Target, an N-acetyltransferase from Fusobacteriia: MEEIKIIHSLDKGKFLAMDGEVKVGSLGYELKDRVIYINSTYVDPEYRNRFLGKRLLDQCISYAREEKFKISPVCSYVVKIFKKTDKYDDVKVI

Starting minibinder: QKIRRRKYRIYIGGLRFDFEIIDPNGIILYFTLNSPKKLSKKIKRRIKAKIKKLKGKKFKKYPDQIEKEPIKIIDLIYKKLKEVLQ

Structure prediction before any mutation:
């Protein structure tokens, strides 16, 4: 079974989910004044049962924690997740 | 013409690998191994050997914009690192 990998493209402000050479998901952001604005999330419909959206977000959270950035959820997917839990409160912009 | 540096991070088994791809007339691979966890001396040597074989290589063109992400090169890097870490 081929492993789906998460790659962080720092200069483009994107996290990519790749199945071999195929991009099957992405999380896009803009970084401004030490705040990550997550503005897009995409997962190939065929891959929705693989938790890729959560994996992409979790990698972005890890990045924020390592760099001591805050996250401002802009896209509706991330907004909904941040409303359902407090486990990301340490990186959430007020 | 213009030199483009693309910076990437990959996490494999809790290890962080930072690398850059430089695109002056093709893709030139430049690596820094950034492993925050202690690795055995033997594993470190194997990783460096695999990375050295890829450093300085020129790869042919890949698609533009997000398609300018060097997906084939990134997949190759990932597979080579996984081989050492398994």

The site centres on a target strand running from Lys5 to Ser9, which pairs with the binder's first strand. On one side lie the target's Gln59, Glu66 and Glu67. On the other, its Glu3, Leu16, Met18 and Glu21 face the binder's second helix and a nearby loop. All structures and outcomes here are computed, with no measured affinity behind them.

## Mutant 1

How does K7L/I10Y/Y11H, in the binder's first strand, compare with the start?

Prediction: It ranks lower. Leu7 preserves the backbone hydrogen bonds to target Leu10 and Asp11, but Tyr10 trades target Ile7 for Lys5, and His11 loses tyrosine's hydrogen bond to Glu66. No single edit can be blamed, and the start remains the current lead.

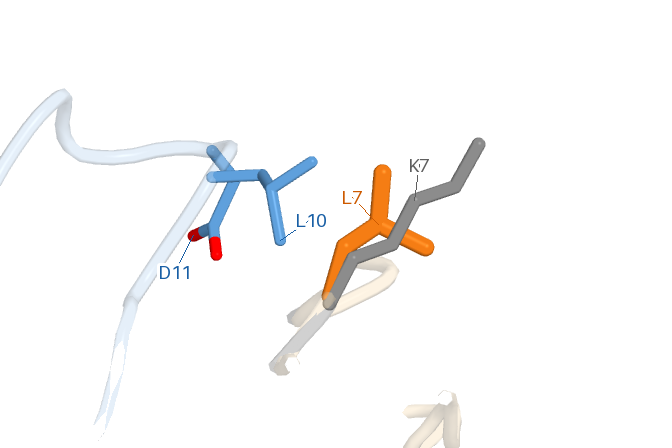
K7L by target Leu10 and Asp11, with the old side chain gray, the new orange and the target blue. Only one of the repeated predictions is pictured each time, with dashes for its possible hydrogen bonds; a bond that most other predictions lack is treated as absent in the text.

## Mutant 2

What does Y8E do in the same strand?

Prediction: It is inferior by the score. Glu8 adds a hydrogen bond to target Ser9, which tyrosine only rested against, but binder Arg9 loses its salt bridge to Glu66. That loss, or the missing ring, may outweigh the gains.

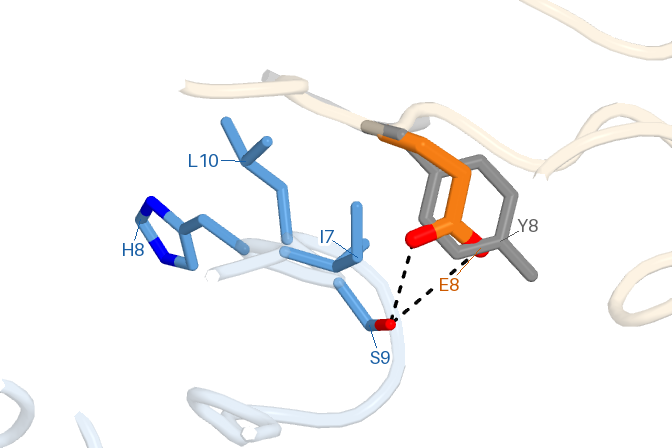
Y8E with target Ile7, His8, Ser9 and Leu10.

## Mutant 3

How does the first-strand edit R5M fare?

Prediction: It is tolerated. Arginine and methionine both merely graze target Asp11, so the charge probably contributes little.

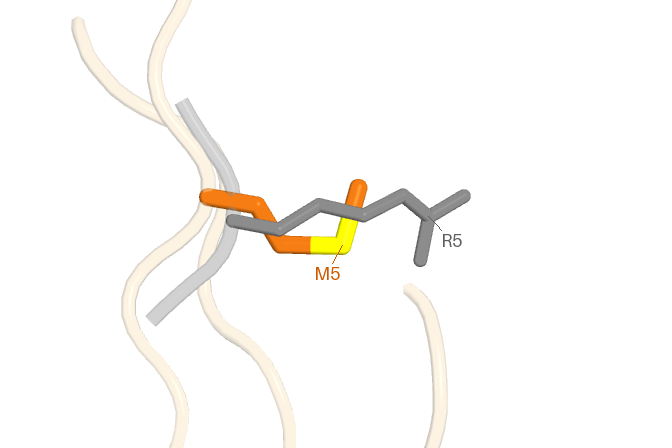
R5M, with no target residue close enough to draw.

## Mutant 4

What follows from Y78L in the second helix?

Prediction: The edit is damaging. Tyr78 hydrogen-bonds to target Glu3 and lies against Lys5, whereas leucine hardly reaches Lys5. The binder shifts, and its Ile10, Ile71 and Asp75 each lose a contact.

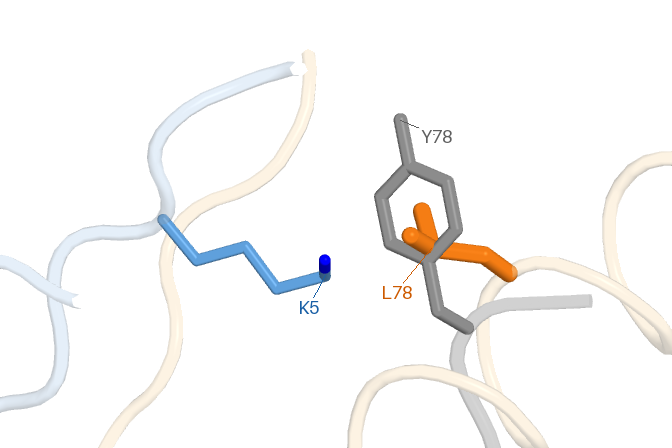
Y78L by target Lys5, with the old binder overlaid on the new pose.

## Mutant 5

Where does K7Q/Y8E/I10V, all in the first strand, rank?

Prediction: Far lower. The original residues meet target Leu10, Ser9 and Ile7, but the mutant cannot be placed reliably, so its contacts offer no explanation. Y8E already ranks lower alone, though by less.

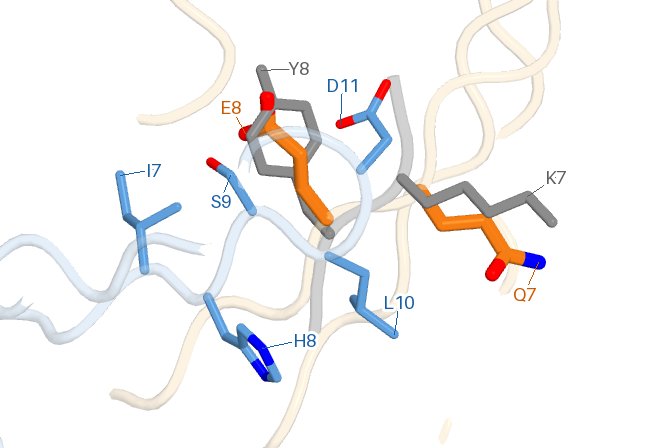
K7Q and Y8E beside target Ile7 through Asp11.

## Mutant 6

What is the effect of R5H?

Prediction: The rank is essentially unchanged. Histidine, like arginine, only skims target Asp11 from the interface's edge.

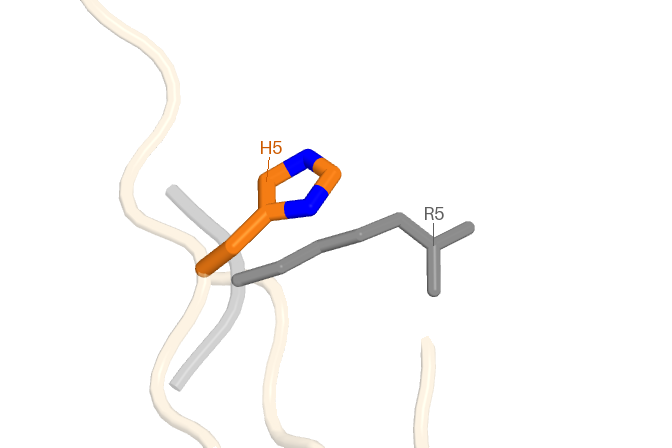
R5H, with no target residue within drawing range.

## Mutant 7

How does R5H/K7M/I66V compare?

Prediction: It ranks about level. Met7 gives up lysine's packing against target Leu10 but keeps the backbone bonds. His5 stays marginal, and binder loop position 66 has no lasting target contact either way.

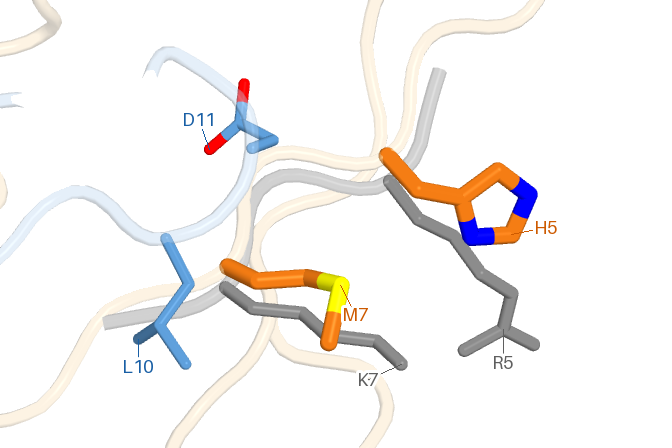
K7M and R5H, with target Leu10 and Asp11.

## Mutant 8

What happens with Y78F?

Prediction: It is tolerated. Phenylalanine loses the hydrogen bond to target Glu3 yet still lies against Lys5. Given the leucine result, the ring appears to matter more than the hydroxyl.

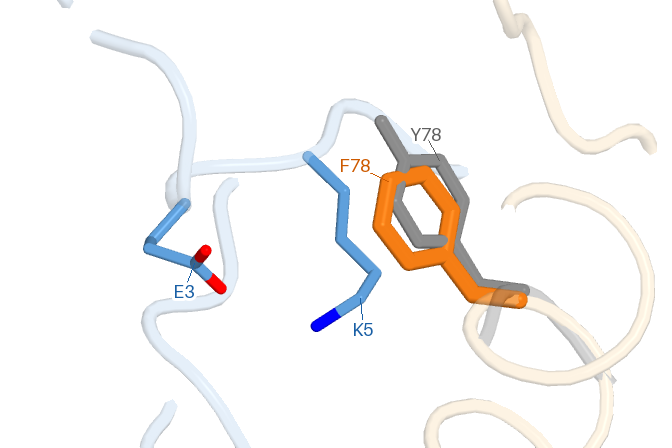
Y78F with target Glu3 and Lys5.

## Mutant 9

How does R16I/E69T/D75M, spanning the second strand, a loop and the second helix, fare?

Prediction: It is inferior by the score. Binder positions 16 and 75 lose their salt bridges to target Glu66 and Lys5, and Thr69 lets go of Leu16. Met75's new contact with Ile7 and a bridge from binder Lys72 to Glu21 apparently cannot compensate.

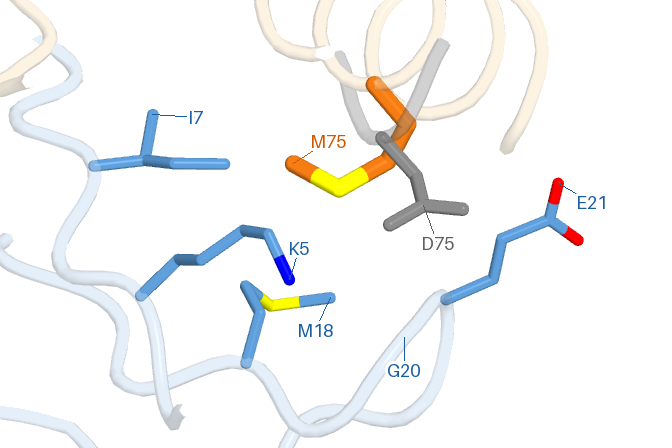
D75M among target Lys5, Ile7, Met18, Gly20 and Glu21.

## Mutant 10

What does Y78R do?

Prediction: It ranks lower. Arginine still touches target Lys5, but puts like charges together and loses the hydrogen bond to Glu3. Repulsion and the absent ring may explain why binder Ile10, Tyr11 and Asp75 also shed contacts.

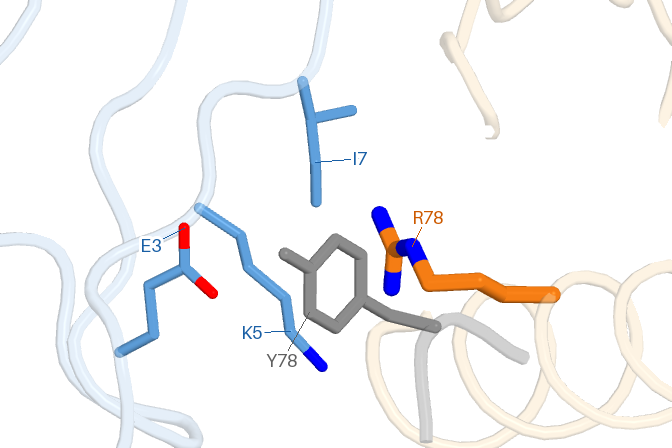
Y78R with target Glu3, Lys5 and Ile7.

## Mutant 11

How does K72D, in the second helix, affect the ranking?

Prediction: Hardly at all. Lysine rests against target Glu21 without a salt bridge, and the shorter aspartate scarcely reaches it, which may be why reversing the charge is tolerated.

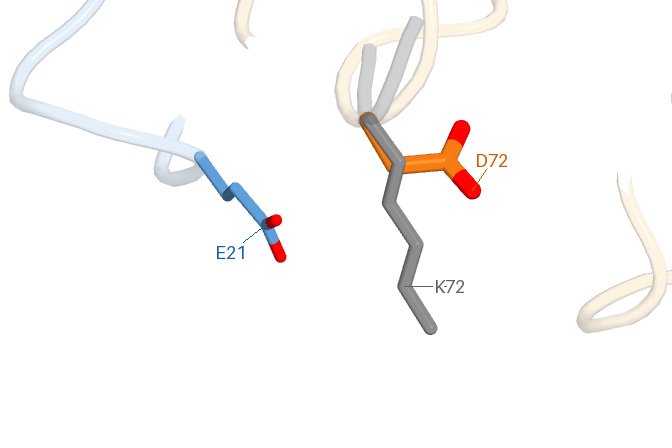
K72D near target Glu21.

## Mutant 12

Where does I66T/I71V/Y78F land?

Prediction: About even with the current lead. In the second helix, Val71 keeps target Met18 and Glu21 and adds Lys23, while Phe78 touches Glu3 and Lys5 without a hydrogen bond. Binder position 66 stays uninvolved.

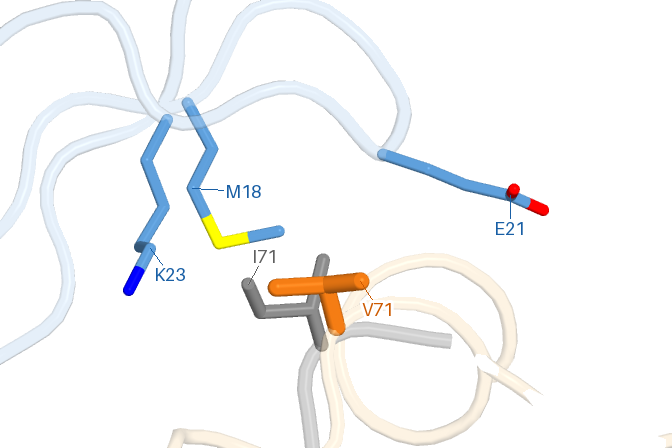
I71V with target Met18, Glu21 and Lys23.

## Mutant 13

What comes of D75R?

Prediction: It is damaging. Aspartate sits close to the target's acidic Glu2 and Glu21, and arginine forms salt bridges with both. However, the bridge to target Lys5 disappears, as does binder Lys7's packing with Leu10. The Lys5 pairing, also lost with methionine, seems the more valuable.

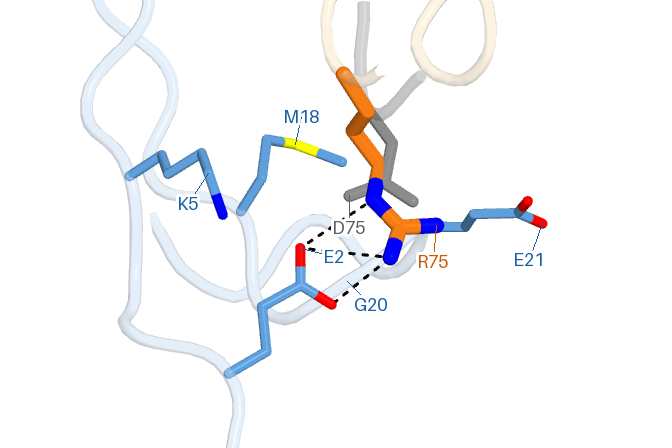
D75R among target Glu2, Lys5, Met18, Gly20 and Glu21.

## Mutant 14

How does K7V fare?

Prediction: It makes no real difference. Valine retains lysine's contact with target Leu10 and both backbone hydrogen bonds, which need no particular side chain.

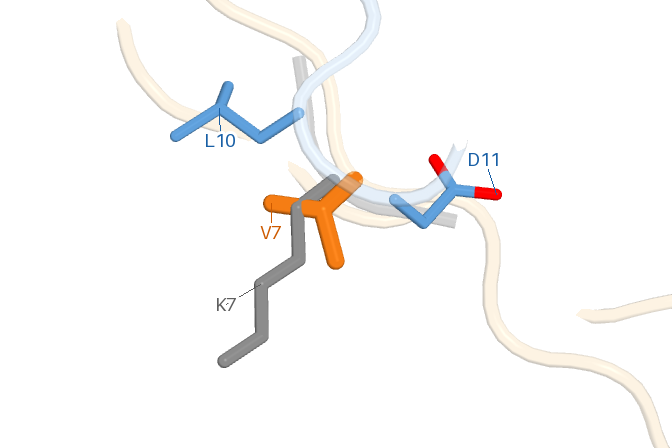
K7V with target Leu10 and Asp11.

## Mutant 15

What is the effect of I71F?

Prediction: It is superior by the score and becomes the current lead. Isoleucine touches target Met18 and Glu21; phenylalanine also reaches Leu16 and Lys23. Valine reached Lys23 in a mutant that ranked level, so the gain plausibly comes from the broad ring covering hydrophobic Leu16 and Met18 together.

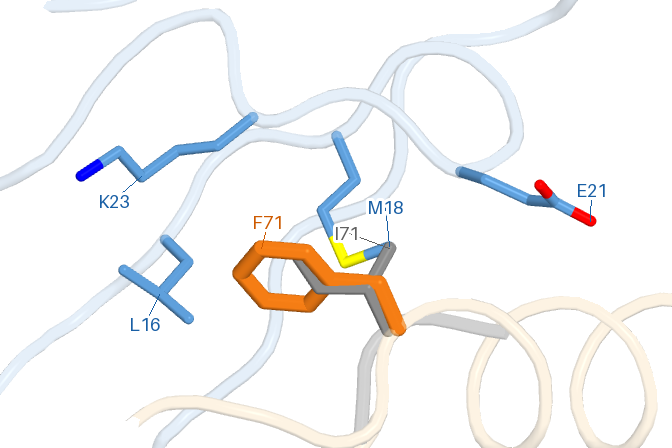
I71F with target Leu16, Met18, Glu21 and Lys23.

## Mutant 16

How does Y8K/E69D/I74V perform on the current lead?

Prediction: It ranks far lower. In the lead, binder Tyr8 and second-helix Ile74 both touch target Ile7, while Glu69 hydrogen-bonds to Ser9 and meets Leu16. The mutant has no dependable placement. Weakening these neighbouring contacts together is a possible cause, but the edits cannot be separated.

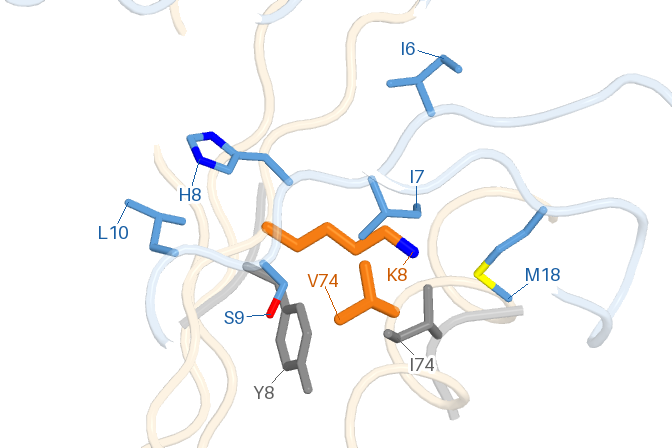
Y8K and I74V by target Ile6 through Leu10 and Met18, with the mutant overlaid on the earlier pose.

## Mutant 17

What does the loop edit K60G do?

Prediction: It is tolerated. Neither lysine nor glycine makes a persistent contact with the target.

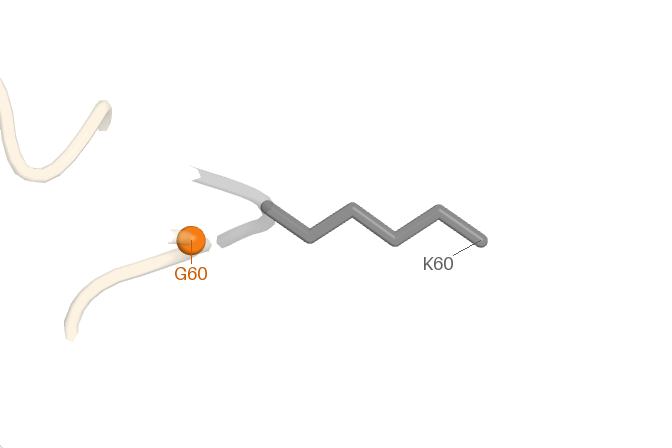
K60G, with no target residue near enough to show.

## Mutant 18

Where does K7R/P24E/I51L rank?

Prediction: It ranks higher and becomes the current lead, retaining I71F. Arg7 keeps lysine's contacts and adds packing and a salt bridge with target Asp11, which suits arginine's long, positive side chain. Binder positions 24 (second strand) and 51 (first helix) stay off the interface. K7R is the likeliest contributor, although no mutant isolates it.

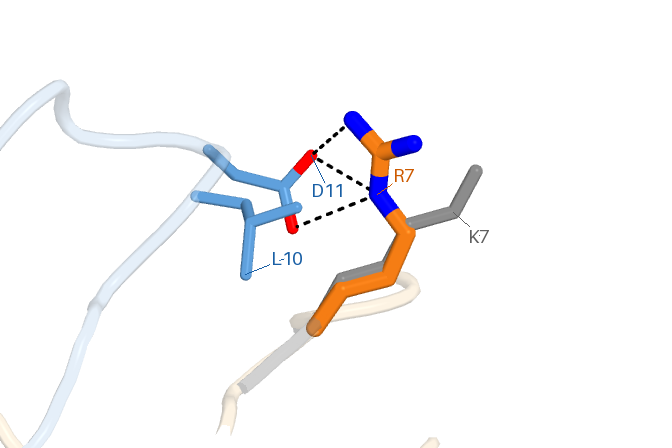
K7R with target Leu10 and Asp11.

## Mutant 19

What follows from K48E in the first helix?

Prediction: The ranking holds steady, and the edit is not carried forward. Neither residue engages the target consistently.

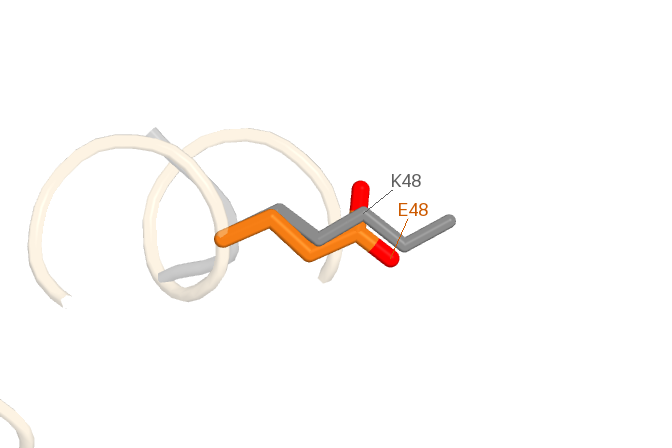
K48E, with no target residue close enough to draw.

## What the predictions favor

The best design is mutant 18, carrying K7R/P24E/I51L/I71F. It ranks far above the start and has a confidently modelled interface.

Its sequence: QKIRRRRYRIYIGGLRFDFEIIDENGIILYFTLNSPKKLSKKIKRRIKAKLKKLKGKKFKKYPDQIEKEPFKIIDLIYKKLKEVLQ

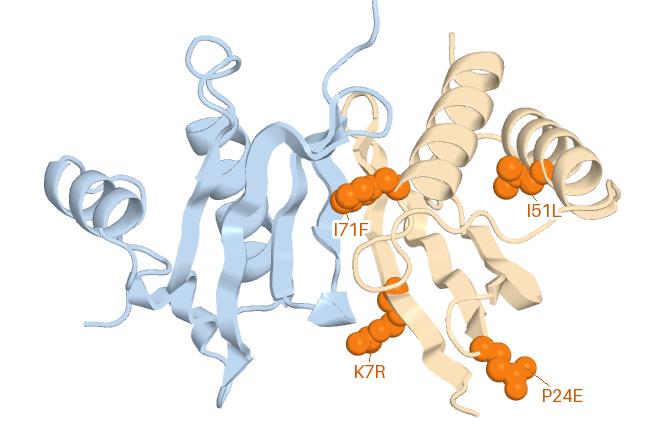
The final complex, with the target pale blue, the binder pale orange and side chains that differ from the start as orange spheres.

The predictions favor a binder strand that pairs through positions 7, 9 and 11 with target Leu10, His8 and Ile6. Position 7 accepts several side chains, with arginine adding a bridge to Asp11. Binder Arg9 and Arg16 complement the acidic Glu66, and Arg9 also reaches Glu67. Tyr8, Ile10 and Ile74 gather around target Ile7; these, Tyr11 and Glu69 look worth keeping, though most were changed only in combination.

On the second helix, the favored pattern is phenylalanine at 71 over target Leu16 and Met18, aspartate at 75 opposite Lys5, and an aromatic ring at 78 against that same lysine. Binder positions 5, 48, 60, 66 and 72 tolerate the edits tried.

The changes to avoid are glutamate at 8, leucine at 78, and arginine at 75 or 78 near target Lys5. New polar contacts are not predicted to help here when they come at the cost of existing ones.